# Shaping a Minibinder Against Neurotrophin-4

Our starting design is a 69-residue minibinder that lays its first helix across the strands of human Neurotrophin-4, supported by a loop and its third helix. Every structure and outcome here is computed, and none is measured.

Target sequence: GVSETAPASRRGELAVCDAVSGWVTDRRTAVDLRGREVEVLGEVPAAGGSPLRQYFFETRCKADNAEEGGPGAGGGGCRGVDRRHWVSECKAKQSYVRALTADAQGRVGWRWIRIDTACVCTLLSRTGRA

Starting binder: ITYDEIIEIQADNFIQQMRLRVRHGQHRLSITDDPEKSVYKTAEDLESPEFRREVRRFLRYISSPEGQQ

Predicted complex (target, then binder):
């Protein structure tokens, strides 16, 4: 059975930025620690014969194409921010994770790559802005 | 490179992300990306062998033919 059916946000709490998370397997390229594009292996040769997909748990701003670009959406203002006093934006943030990749020479190895892992609010005060 | 090694690395990636969420006060976590199945986790919970086993079980499931529907 489930321990709780209602997350904390259902008690009148709203996130300042809306995020979506999910397991992703269709990433084919990425940027490594040195800023170089690498190929992310979609089918990894594993001992025992069967290929294995690599999955990455990614979190990004609930972006869109939103026609309104409403509060909380990626690239839009943060929810609950007084726009008279603040400029705000929900932005994706990236982190490095390990992935099996191939470099430009086709060499396979574990490398750190950047993926989206959060959607965060950034604020700039209108008072005192230069 | 073995199947289990790949699973362990992906579990590490996920658990490191959850550690950051808990450090920033986000304790309602879901392995399956279903927010209705989120569960409160402490930092200690994230380090437990039971949690890691749960993450590995899920990763094996989504990598299997049954999970790829």
């Amino acid at each position: 059975g489930v321990s709780e059916t209602a997350p904390a946000s259902r008690r009148g709490e709203l996130a300042v930025c809306d995020a979506v998370s999910g397991w992703v397997t269709d990433r084919r390229t990425a940027v490594d620690l040195r800023g170089r594009e690498v190929e992310v292996l979609g089918e990894v040769p594993a001992a025992g014969g069967s290929p294995l997909r690599q999955y990455f748990f990614e979190t990004r701003c609930k972006a869109d194409n939103a026609e309104e670009g409403g509060p909380g959406a990626g690239g839009g203002g943060c929810r609950g921010v007084d726009r008279r006093h603040w400029v705000s934006e929900c932005k994706a943030k990236q982190s490095y994770v390990r992935a099996l990749t191939a470099d430009a020479q086709g060499r396979v190895g574990w490398r750190w790559i950047r993926i989206d892992t959060a959607c965060v609010c950034t604020l700039l005060s209108r008072t005192g802005r230069a | 490179i073995t199947y289990d090694e790949i699973i362990e690395i992906q579990a590490d990636n996920f658990i490191q992300q959850m550690r950051l969420r808990v450090r920033h006060g986000q304790h309602r976590l879901s392995i399956t990306d279903d927010p209705e199945k989120s569960v409160y986790k402490t930092a200690e919970d994230l380090e437990s062998p039971e949690f890691r086993r749960e993450v590995r079980r899920f990763l094996r499931y989504i990598s299997s033919p049954e999970g790829q529907q």

The binder's Y3, I6 and I9 meet a patch formed by target V44, L52, R98 and W110. Farther along helix 1, Q10, N13 and Q17 hydrogen-bond to the target's backbone, and R21 reaches target S21 and T59. Binder F14, M18, F58, L59 and I62 gather around the target's aromatic W23, Y55 and F57. Each candidate is compared with its parent, the best design so far.

## 1. N13F, S30F, Q68Y

Can you tell whether N13F, S30F and Q68Y damage the interface? Yes, predicted binding suffers badly, and we keep the parent.

Binder N13 rests on target V97 and hydrogen-bonds to the backbone of R98, while the binder's loop residues S30 and Q68 only graze the surface. Phenylalanine's side chain cannot make that bond, which may matter, but the candidate has no reliable placement to inspect.

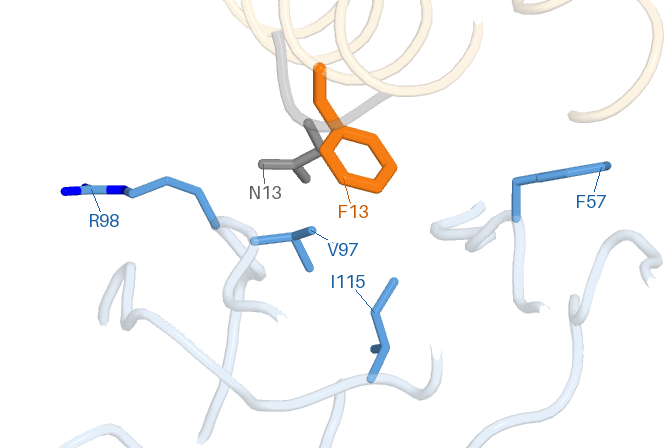
N13F near target F57, V97, R98 and I115, with the old side chain gray, the new one orange and target residues blue. In every panel, a dashed line is a polar contact in that particular model; the text goes by what most predictions agree on, which may be fewer bonds.

## 2. I31H

Would swapping the parent for the I31H candidate improve our binder? No, the prediction is a lateral move, so the parent stays.

This binder loop residue bonds to target W23 through its backbone, which histidine does too. That probably explains the tolerance.

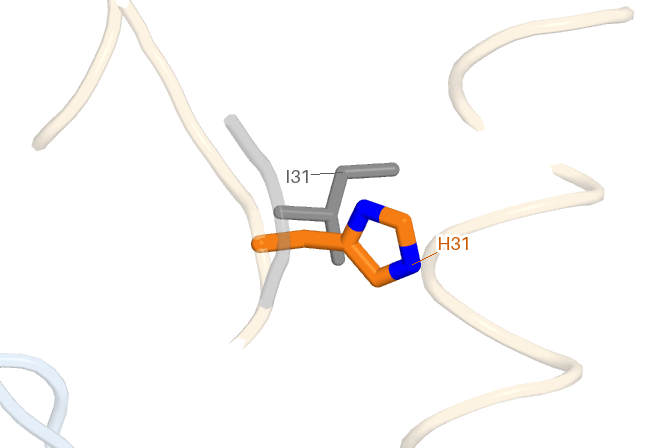
I31H, with no target residue near enough to draw.

## 3. Q16R, R19Q, R21Q, S63L

Which way does binding move with Q16R, R19Q, R21Q and S63L? Sharply downward, by prediction, and none is kept.

Binder R16 gains contact with target W112, and binder L63 with Y55, while position 19 stays uninvolved. R21Q keeps a bond to target T59 but exchanges S21 for the backbone of T117. Losing arginine's reach or charge could hurt, though these contacts do not clearly explain so large a drop.

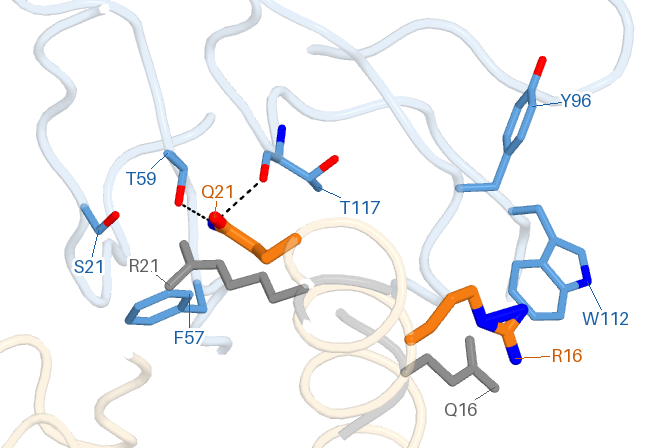
R21Q and Q16R with target S21, F57, T59, Y96, W112 and T117.

## 4. Y3V, N13Y, S63Y

Do Y3V, N13Y and S63Y harm the interface? Yes, modelled binding is far worse, and the parent stands.

Binder V3 lets go of target L52, while binder Y63 reaches L52, Q54 and Y55. The binder's Y13 touches target V97, R98 and W112 but loses the backbone bond, and the whole binder shifts. Extra aromatic contact may be a poor substitute for a well-placed hydrogen bond.

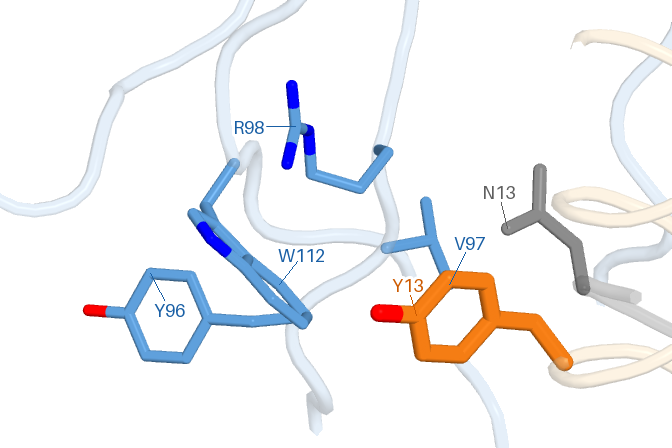
N13Y beside target Y96, V97, R98 and W112.

## 5. I1W, Q10E, N13F

Would we gain by adopting I1W, Q10E and N13F? No, we expect a major setback and leave them behind.

In the parent, I1 touches target L100, while Q10 and N13 bond to the backbone of target Y55 and R98. No dependable pose emerges for the candidate. Replacing binder N13 again accompanies a large loss, which casts suspicion on that change without isolating it.

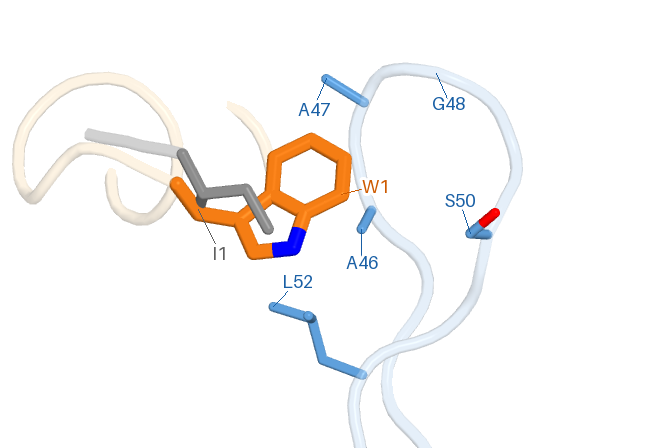
I1W near target A46, A47, G48, S50 and L52, with the old binder laid onto the new pose.

## 6. I1V, I9E, S30F, I62T

In which direction do I1V, I9E, S30F and I62T take us? Downward: computed binding deteriorates, so the parent remains.

Binder V1 moves from target L100 to W110, and binder F30 finds no lasting partner. I9E gains a salt bridge to target R98 but leaves W110. I62T keeps its backbone bond but stops packing against target W23 and Y55, and the binder repositions. Plausibly, the salt bridge cannot repay the lost hydrophobic cover.

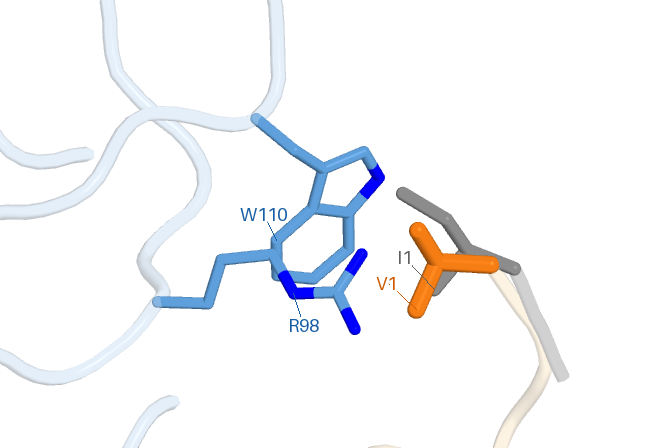
I1V near target R98 and W110, with the old binder overlaid on the new pose.

## 7. F58V

Does F58V damage the interface? No, it is predicted to benefit binding, and this candidate becomes the parent.

Binder F58, in helix 3, presses against target W23, whereas valine only brushes it. Why might less contact help? Binder F14, L59 and I62 already surround that tryptophan, so removing a ring may relieve crowding, although the contacts alone cannot establish this.

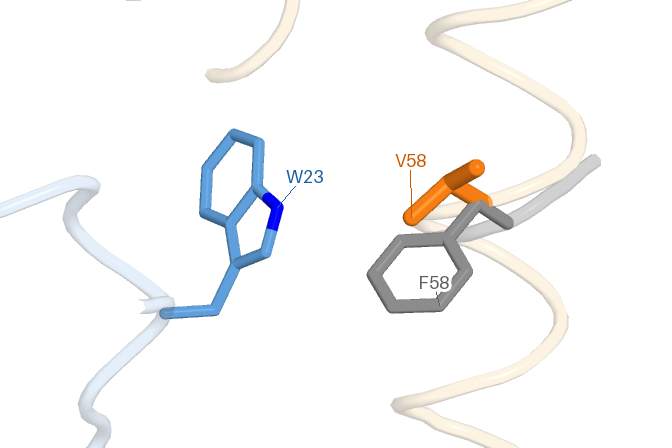
F58V beside target W23.

## 8. Q17N, R21Q, Q68S

Would a candidate with Q17N, R21Q and Q68S serve us better? No, it is a large predicted setback, and we set it aside.

Binder N17 preserves the contacts with target F57 and T117, and binder S68 adds bonding to R53. R21Q holds target T59 but loses this parent's bond to the T117 backbone. Shortening side chains along helix 1 may strain the fit, and R21Q is again a suspect.

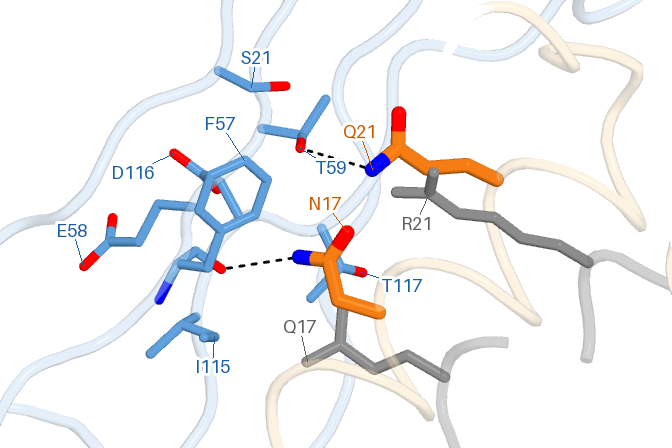
Q17N and R21Q among target residues including S21, F57, T59 and T117.

## 9. E8D

Where does E8D send binding? In neither direction, as modelled, so we retain E8.

Neither acid at this helix 1 position engages the target steadily, and the charge is unchanged, so there is probably little for the interface to notice.

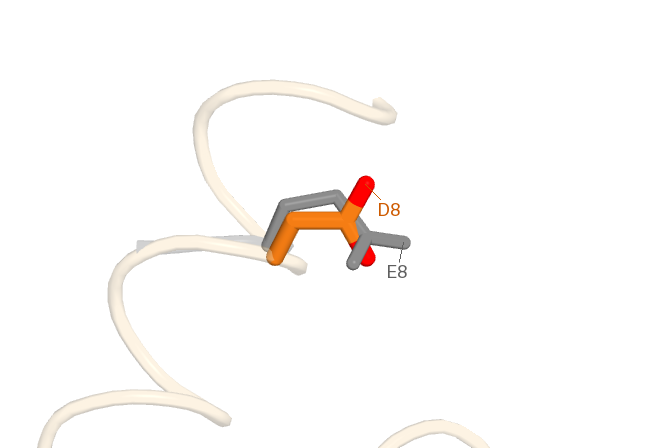
E8D, with no target residue within drawing distance.

## 10. I1M, Q17L, R53E

Do I1M, Q17L and R53E weaken the interface? No, predicted binding benefits slightly, and all three enter the parent.

Binder L17 gives up glutamine's bond to the backbone of target F57 and nestles against F57, V97 and T117, a largely nonpolar site that should suit leucine. Binder M1 leaves target L100 for W110 and pairs backbones with A47. Position 53 of the binder stays out of contact. We cannot divide the credit.

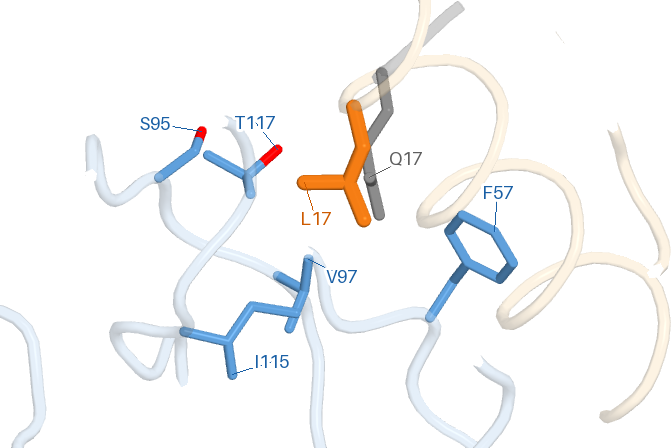
Q17L with target F57, S95, V97, I115 and T117.

## 11. H24I, I62M, Q68L

Would trading the parent for H24I, I62M and Q68L be an improvement? No, the computed change is lateral, and we keep the parent.

Binder I24, like histidine, only skims target V120. Binder M62 reproduces isoleucine's contacts with target W23 and Y55, suggesting that either hydrophobic side chain serves. Binder L68 settles against target R53 without evident net benefit.

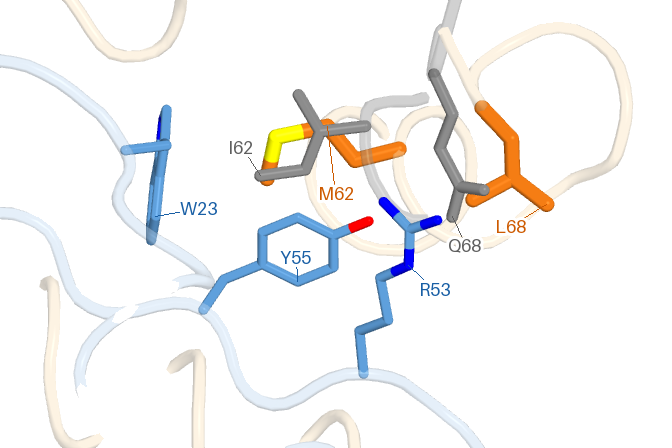
I62M and Q68L with target W23, R53 and Y55.

## 12. Q10M, Q26I, I62M

Does binding rise or fall with Q10M, Q26I and I62M? It is predicted to stay about level, so the parent continues.

Binder M10 exchanges a bond to the backbone of target Y55 for packing against Q54 and Y55. In the binder's loop, Q26I forfeits a bond to the backbone of target C119, while I62M again preserves its contacts. Gains and losses may cancel.

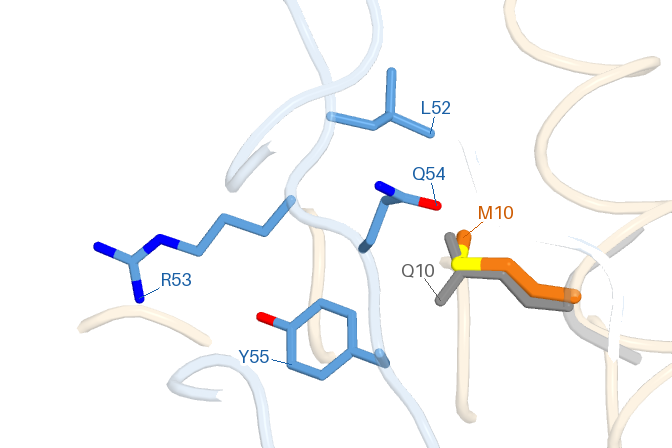
Q10M beside target L52, R53, Q54 and Y55.

## 13. Y3E, I31L, Q68S

Can you say whether Y3E, I31L and Q68S hurt the interface? Yes, binding is expected to suffer, and none carries forward.

Binder L31 keeps the backbone bond to target W23, and binder S68 engages target R53. The binder's E3 still touches target L52, but it puts a charge against a nonpolar side chain, a plausible source of the loss.

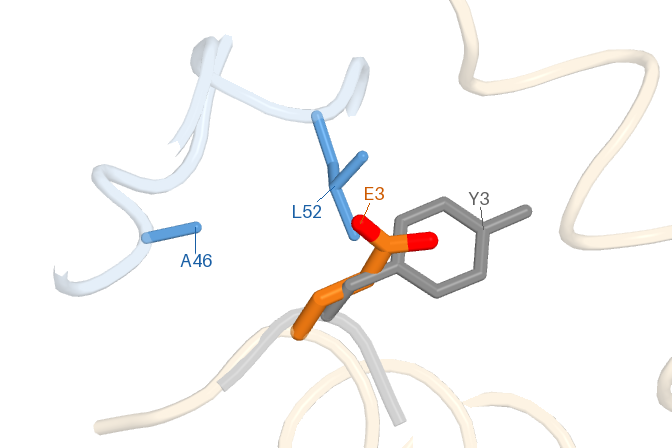
Y3E near target A46 and L52.

## 14. H24L

Would H24L improve on the parent? No, it is a sideways step in prediction, so H24 stays.

The binder's histidine has only a glancing contact with target V120, and leucine makes no stable contact. Added hydrophobicity seems to buy nothing without a surface to cover.

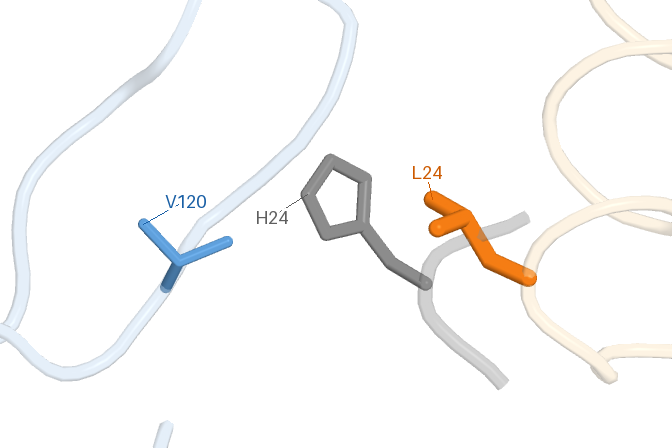
H24L near target V120.

## 15. Y3I

Which way does Y3I move binding? Slightly downward, as computed, and we keep the tyrosine.

Both binder side chains lie against target L52, so the contacts leave the difference unexplained. Tyrosine's broad ring may cover this target loop better than a smaller, branched side chain.

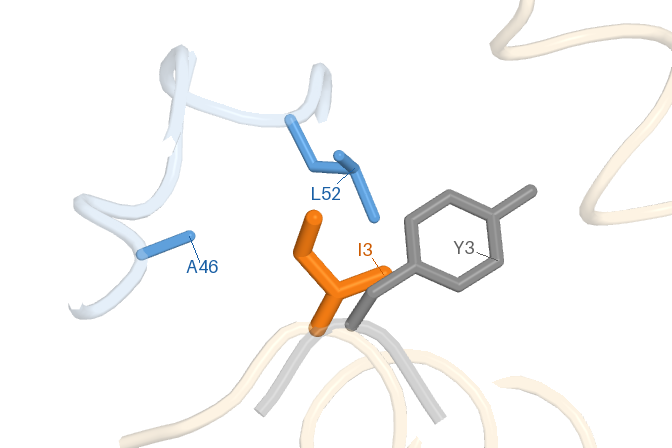
Y3I near target A46 and L52.

## 16. Q10M, L20E, D33G, V58Q

Do Q10M, L20E, D33G and V58Q damage the interface? No, modelled binding improves slightly, and all four are kept.

Binder M10 again trades its hydrogen bond for packing against target Q54 and Y55. L20E releases target T117, and the binder's position 33 remains marginal. V58, which in this parent leans on target W23, becomes a glutamine that scarcely reaches it. Looser contact there echoes F58V, but no single mutation can claim the gain.

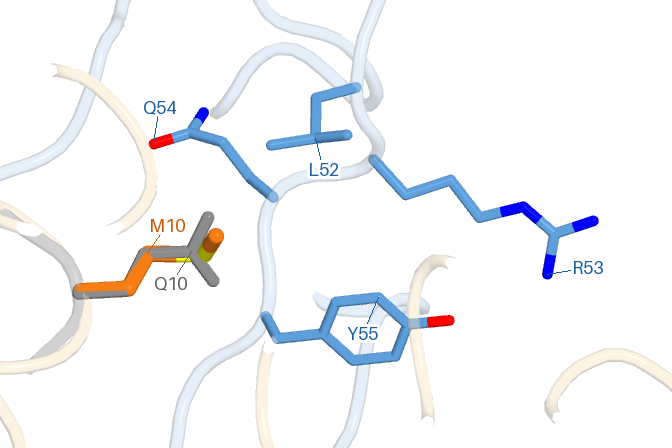
Q10M with target L52, R53, Q54 and Y55.

## What does Neurotrophin-4 want from a binder?

Candidate 16 is the best overall, with predicted binding far better than the start's and a confidently modelled interface. It carries I1M, Q10M, Q17L, L20E, D33G, R53E and F58Q.

Final binder: MTYDEIIEIMADNFIQLMRERVRHGQHRLSITGDPEKSVYKTAEDLESPEFREEVRRQLRYISSPEGQQ

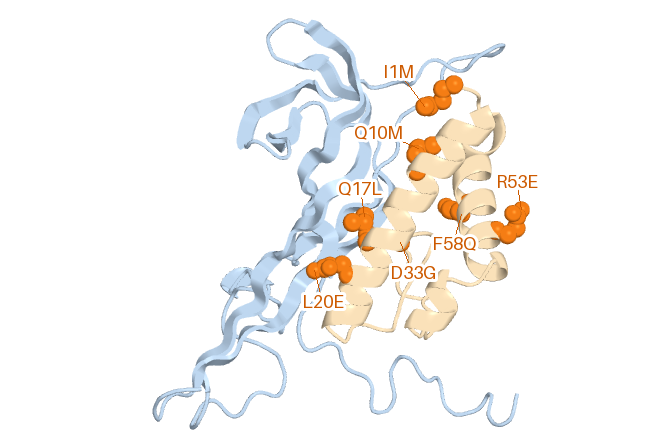
The final complex, with the target pale blue, the binder pale orange and side chains that differ from the start as orange spheres.

The predictions favor a mostly hydrophobic face on helix 1. Binder Y3, I6 and I7 cover target L52, binder M1 and I9 meet target W110, and binder F14, L17 and M18 surround target F57. Methionine at 10 and leucine at 17 appear to suit sites first held by glutamine, though each arrives with other mutations.

Within that face, they favor a small polar asparagine at 13, bonded to the backbone of target R98, and a long arginine at 21. Every candidate replacing either fares far worse in prediction, always alongside other changes. On helix 3, the favored designs cover target W23 with hydrophobic residues at 59 and 62, while position 58 does better without its phenylalanine ring.

What should we avoid? The predictions argue against aromatic residues at binder position 13, glutamine at 21, smaller or charged replacements for Y3, and making 9 and 62 polar together. The single mutations at 8, 24 and 31 change little. Finally, a new contact is no guarantee of better predicted binding, so ask what each mutation gives up to make it.